Minibinder variants against a bacterial cytoplasmic protein

Target, a cytoplasmic protein from bacteria: MVQLKPGDPVIYRKPKSSPVPGPRAKQVYPLEKGEAYHYVVDKFWKVIDVNDDGTVEVMTRTGKKHCLEVDDPNMHKAHLLELFMFKKRFPDLD

Starting minibinder: PPEKARLLREFAVVGKKFRVEYAEVRGLYPSGIYTQAEYQKVINKAQVTFEEMYRILKEIKAQ

Predicted starting complex, target first:
Amino acid sequence: MVQLKPGDPVIYRKPKSSPVPGPRAKQVYPLEKGEAYHYVVDKFWKVIDVNDDGTVEVMTRTGKKHCLEVDDPNMHKAHLLELFMFKKRFPDLD
Amino acid sequence: PPEKARLLREFAVVGKKFRVEYAEVRGLYPSGIYTQAEYQKVINKAQVTFEEMYRILKEIKAQ
């Protein structure tokens, strides 16, 4: 388990469904009745606080906040290579 | 200086390896057709090589 701290970049694999997946949709497959699609979108967030209860607070590029479990299977701390690859997708990390 | 020349040669070798591995990542990620396990295998391989390049570059700058 990777220890998180404020300022750490994280990548969250957000599951979504909609009738019209966007251009960043990955692993697209149709719902059972064909009314929409399941897919995944990678989100690029920054840790802003680590709570004592096993959760972390993260911030999106637009300033929205989310609270996640530190061991959420959809979240991982960005590797150095991923930080390089997606530098402009993350919130300001300075 | 012999140490810097050695490090530059090592950097070139590791860099060639990284270019191949990174090309695989660049092909896989935009496709969107992969499992998380497949992605992690490919990215981790490239990440190890990238870290090695980074360590060598730091040593070169220390010369």

Every structure here was predicted, and every binding outcome was computed from those models rather than measured.

The first mutant, Asn44Gln, left predicted binding essentially unchanged. In the binder's second helix, Asn44 had only grazed target His79, and the longer glutamine found no lasting partner. The starting design remained the reference.

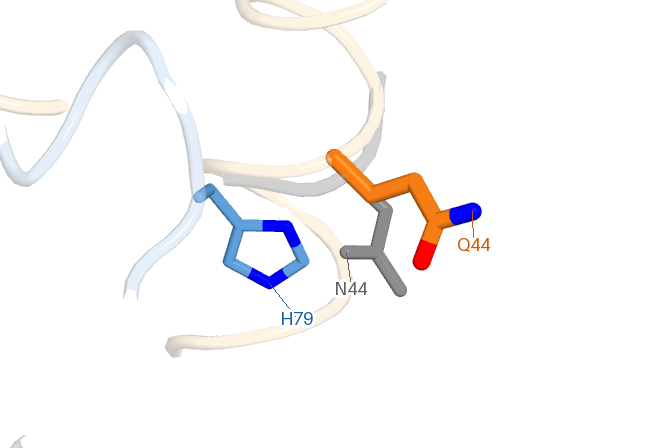
Asn44Gln beside target His79, with the old side chain in gray, the new one in orange and the target's residues in blue. Throughout, dashed lines are the polar contacts of just the one model drawn; the text counts only contacts that most of the models share.

Gln47Ala gave a better predicted binder. Gln47, in the second helix, had rested against target Leu80 and hydrogen bonded to the backbone of target Leu81. Alanine instead sat against target His79 and Leu81, while binder Ile43 reached target Met85 and binder Glu51 met target Leu80. The small side chain probably let the helix settle against this largely nonpolar surface, outweighing the lost hydrogen bond. This mutant became the reference.

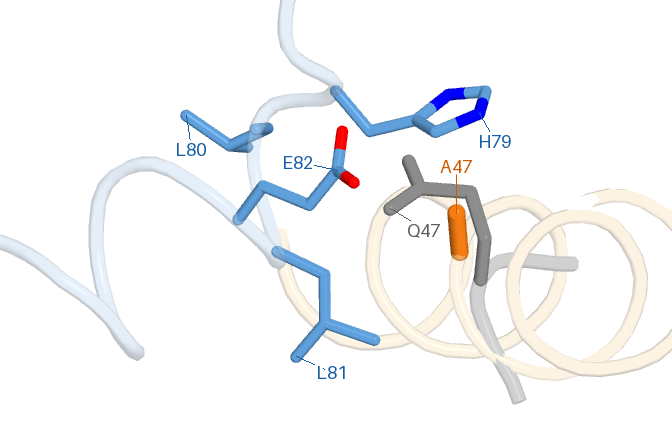
Gln47Ala with target His79, Leu80, Leu81 and Glu82.

Phe18Ala + Gln36Ser was strongly disfavored by the calculation. Phe18, in the first helix, had covered target Leu81, and Gln36, in the second, had lain against target Arg13 and hydrogen bonded to it. The mutant could not be placed reliably on the target, so its contacts were unknown. Removing an aromatic ring from a leucine was a plausible cause, although the swaps were not tested separately.

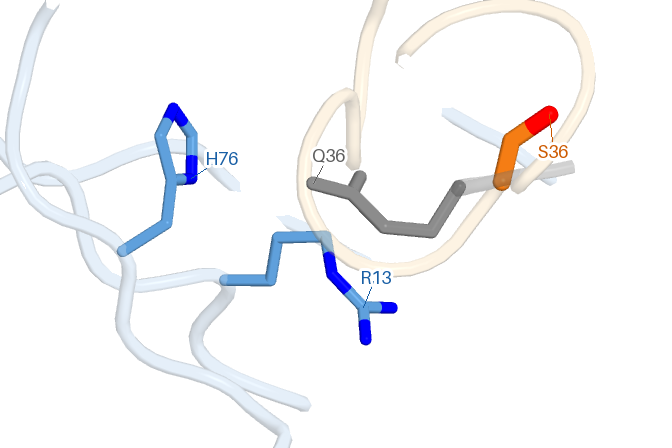
Gln36Ser near target Arg13 and His76, with the mutant overlaid on the reference pose.

With Tyr29Trp + Gly32Asp, predicted binding was greatly reduced. Tyr29, near the end of the first helix, had contacted target Lys26 and Phe86, with a backbone hydrogen bond to Lys26 and a further bond to target Asp42. Gly32, in the binder's loop, had paired backbone to backbone with target Gln27. Tryptophan held no stable contact, and aspartate only brushed target Ala25, Gln27 and Val28. Binder Val25, Tyr34 and Gln36 also lost interactions. Either the larger ring or the replacement of a flexible glycine could have displaced this region.

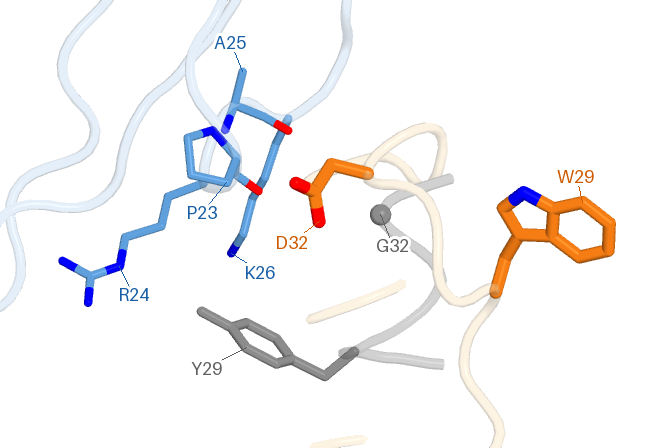
Tyr29Trp + Gly32Asp with target Pro23, Arg24, Ala25 and Lys26, the reference binder overlaid on the mutant pose.

Tyr29Phe + Tyr39Leu was a much poorer predicted binder. Each swap removed a hydroxyl: Tyr29 had hydrogen bonded to target Asp42, and Tyr39, in the second helix, to target Glu82. Neither replacement stayed in contact with the target. Binder Gln40 picked up Glu82, but the binder's loop lost its backbone bonds to target Gln27. The result suggested that a hydroxyl facing a carboxylate mattered, without showing which.

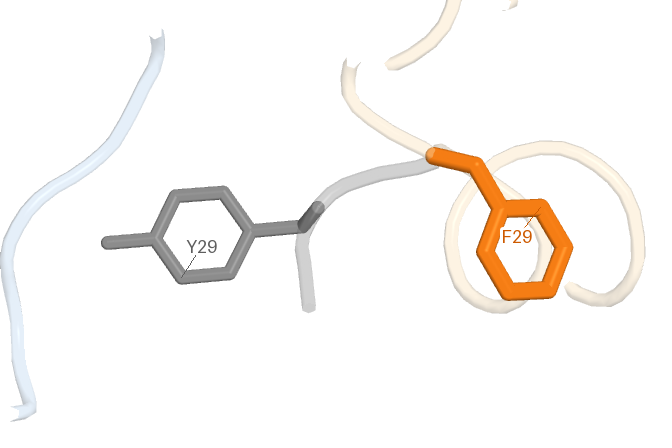
Tyr29Phe, with the reference binder overlaid on the mutant pose.

Gly32Glu was computed to be unfavorable. The backbone pairing between glycine and target Gln27 gave way to a glancing contact. Binder Val25 and Ile43 also came off target Met85, and Ile43 off target Leu81. Glycine allows backbone angles that other residues adopt poorly, and the loop may have needed that freedom to line up with the target.

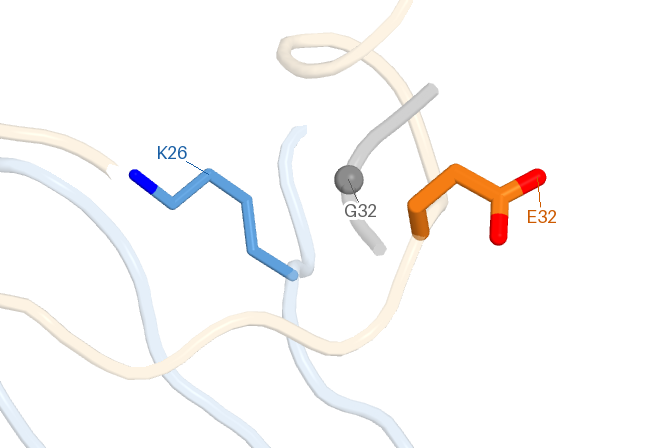
Gly32Glu beside target Lys26.

Pro30Asp + Gln36His improved predicted binding. At the end of the first helix, Pro30 had made no persistent contact, whereas aspartate lightly touched target Lys26, where its negative charge may have helped. His36 still leaned on target Arg13, though without glutamine's hydrogen bond. In the binder's loop, Gly32 gained a backbone bond with target Val28, and Tyr34 traded its bond to target Gln27 for packing. Neither swap could be credited alone, and both went into the new reference.

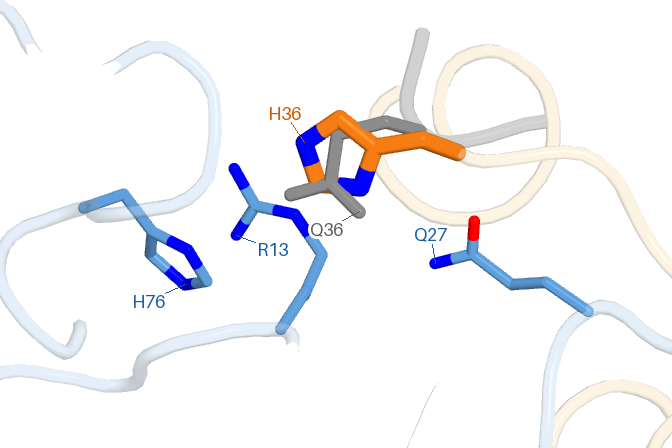
Gln36His with target Arg13, Gln27 and His76.

Phe50Val was disfavored by the calculation. From the second helix, Phe50 had spanned target Leu80, Leu81 and Phe84, and valine kept none of these contacts. Binder Ala47 also lost touch with target Leu81. Although nonpolar, valine was probably too short to cover this hydrophobic patch.

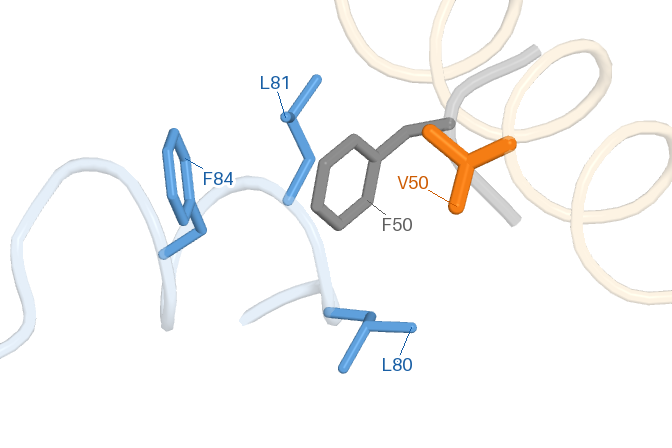
Phe50Val with target Leu80, Leu81 and Phe84.

After Thr35Ser, predicted binding was about the same. This loop position only skimmed target Gln27 with either residue, so threonine's extra methyl group appeared to contribute little. The reference kept Thr35.

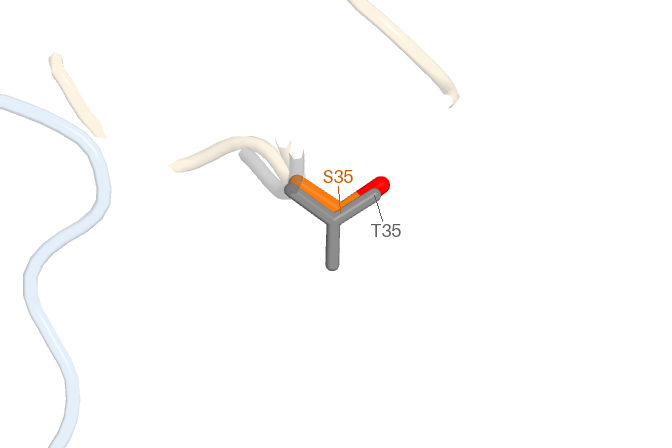
A close view of Thr35Ser.

His36Asp + Ile43Phe was favored by the calculation. Residue 36 left target Arg13 and hydrogen bonded to target Gln27. In the second helix, Phe43 kept isoleucine's contacts with target His79, Leu81 and Glu82 and added Met85. Binder Phe18 and Tyr22 now reached target Phe84, and binder Arg26 bonded to the backbone of target Met85. Losses included the bond from binder Tyr39 to target Glu82 and the contact of binder Val25 with target Met85. Fuller aromatic coverage of the target helix was a reasonable explanation, but the share of each swap was unresolved. This mutant became the reference.

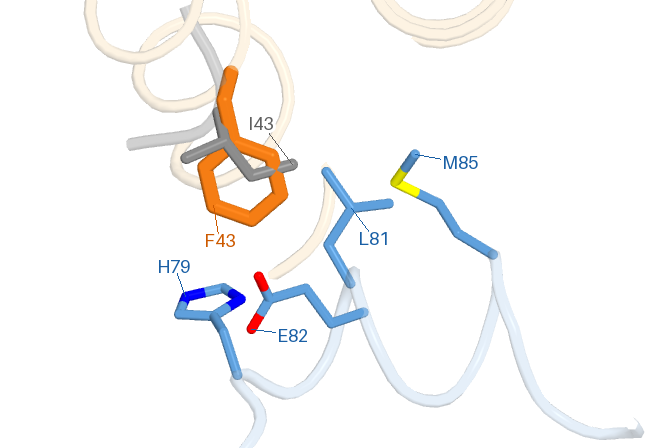
Ile43Phe with target His79, Leu81, Glu82 and Met85.

Tyr34Gln made a poorer predicted binder. The loop tyrosine had lain against target Lys26 and Gln27, with a backbone hydrogen bond to the latter, while glutamine scarcely reached Gln27. A flat ring likely offered these long side chains a better resting surface than a flexible amide did.

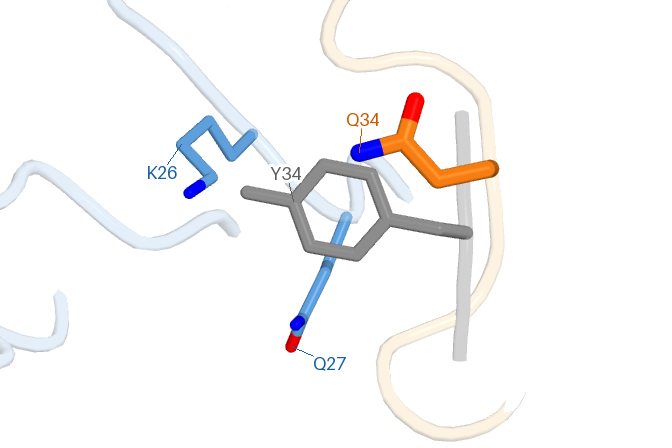
Tyr34Gln with target Lys26 and Gln27.

Arg26Leu + Tyr29Val was computed to be highly unfavorable, and no dependable binding pose emerged. In the reference, Arg26 had bonded from the first helix to the backbone of target Met85, and Tyr29 had engaged target Lys26, Asp42 and Phe86. Leucine and valine side chains cannot form hydrogen bonds, which may have explained the result, though either swap could have dominated.

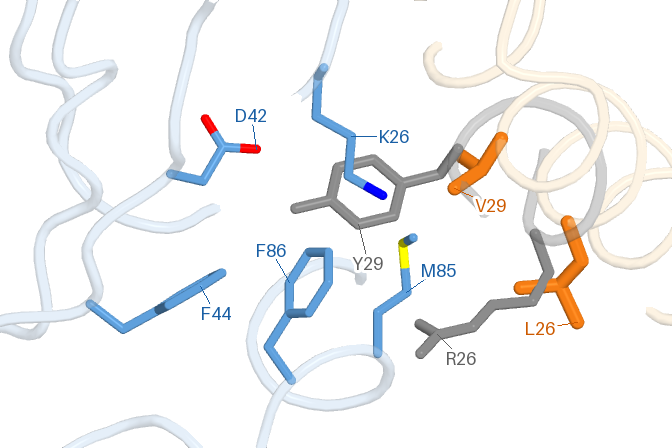
Arg26Leu + Tyr29Val overlaid on the reference pose, with target Lys26, Asp42, Phe44, Met85 and Phe86.

For Tyr34Arg + Asp36Ser, predicted binding was sharply reduced. Both original residues had hydrogen bonded to target Gln27, and neither replacement maintained any target contact. The binder apparently lost much of its hold on that target loop, and a positive arginine may also have been unwelcome near target Lys26. The separate costs were unknown.

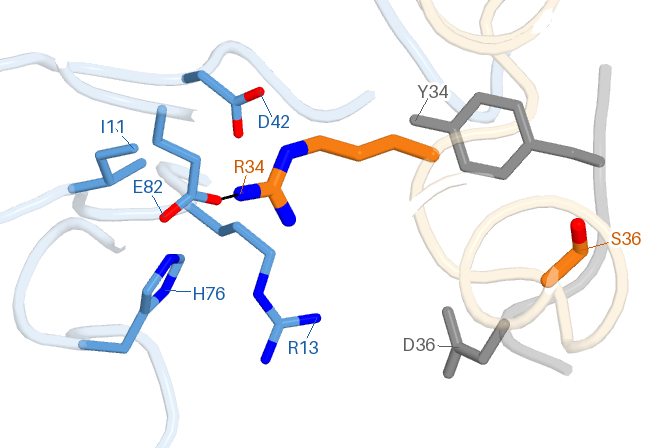
Tyr34Arg + Asp36Ser with target Ile11, Arg13, Asp42, His76 and Glu82, the reference binder overlaid on the mutant pose.

Tyr29Arg was a far poorer predicted binder. Arginine still touched target Phe86 but lost tyrosine's packing and hydrogen bonds with target Lys26 and Asp42. Along the same helix, binder Phe18 and Tyr22 left target Phe84, and binder Arg26 released target Met85. This single swap isolated the importance of position 29. Together with the tryptophan, phenylalanine and valine mutants, it suggested that the site suited a ring tipped with a hydroxyl, and that a charge opposite to Asp42 was no substitute.

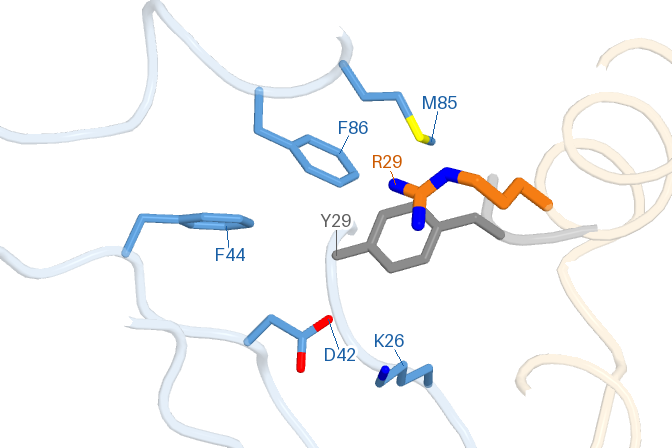
Tyr29Arg with target Lys26, Asp42, Phe44, Met85 and Phe86.

Ala47Tyr + Phe50Ile reduced predicted binding. Alanine had sat against target Leu81, whereas tyrosine lay on target His79. Ile50 retained phenylalanine's partners, target Leu80, Leu81 and Phe84, but binder Phe43 lost target Met85. Bulk at position 47 may have shifted the helix, in line with the earlier preference for alanine over glutamine, although a looser fit of isoleucine could not be excluded.

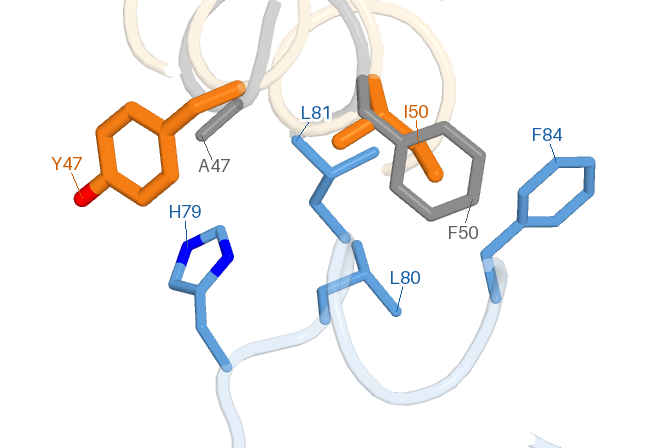
Ala47Tyr + Phe50Ile with target His79, Leu80, Leu81 and Phe84.

Asp36Tyr + Phe43Tyr was computed to be roughly neutral. Where aspartate had bonded to target Gln27, Tyr36 lay against both target Arg13 and Gln27 and hydrogen bonded to each. Tyr43 kept most of phenylalanine's contacts and bonded to the backbone of target Glu82, but both it and binder Glu51 lost target His79. Gains and losses may have cancelled, and the reference was retained.

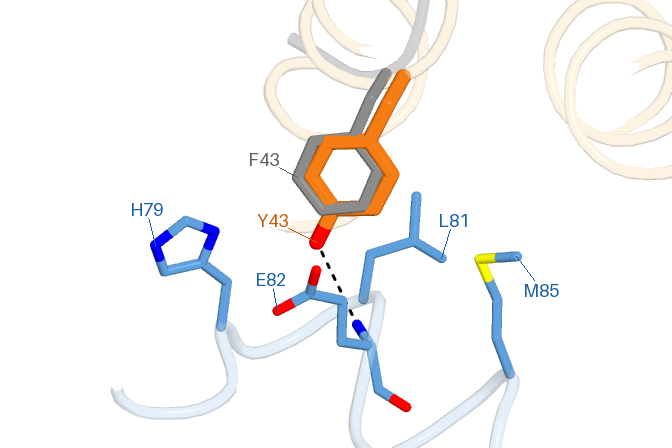
Phe43Tyr with target His79, Leu81, Glu82 and Met85.

Tyr54Glu made no appreciable difference to predicted binding. Both side chains rested on target Leu80 from the second helix, so glutamate's methylene groups seemed sufficient for this contact. The swap was not carried forward.

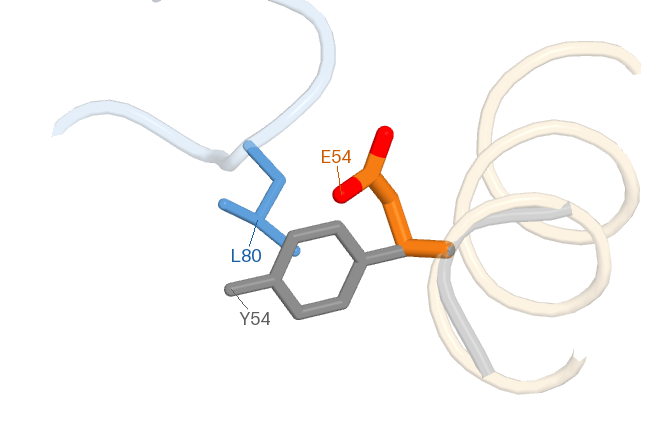
Tyr54Glu beside target Leu80.

The best design overall was the reference set by His36Asp + Ile43Phe. It differed from the start by Pro30Asp + Gln36Asp + Ile43Phe + Gln47Ala and was a far better predicted binder, with a confidently modelled interface.

Final minibinder: PPEKARLLREFAVVGKKFRVEYAEVRGLYDSGIYTDAEYQKVFNKAAVTFEEMYRILKEIKAQ

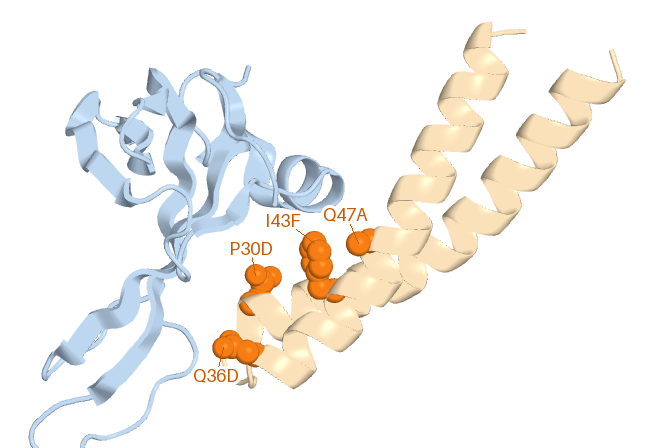
The final complex, with the target in pale blue, the binder in pale orange and side chains that differ from the start as orange spheres.

Overall, the predictions favored a binder that covered the target's helical patch of Leu80, Leu81, Phe84 and Met85 with aromatic side chains. Binder Phe18, Tyr22, Phe43 and Phe50 supplied these, alongside a small alanine at 47 and a hydrogen bond from Arg26 to the target backbone. Single swaps supported Ala47 and Phe50, while the case for the others rested on paired swaps or contacts alone.

At the polar site formed by target Lys26, Gln27 and Asp42, the predictions favored tyrosine at binder positions 29 and 34 and glycine at 32. Binder position 36 accommodated several side chains, and positions 35, 44 and 54 tolerated the swaps tried. The calculations argued against replacing Tyr29, giving position 32 an acidic side chain, removing the ring at 34 or 50, or placing a large residue at 47.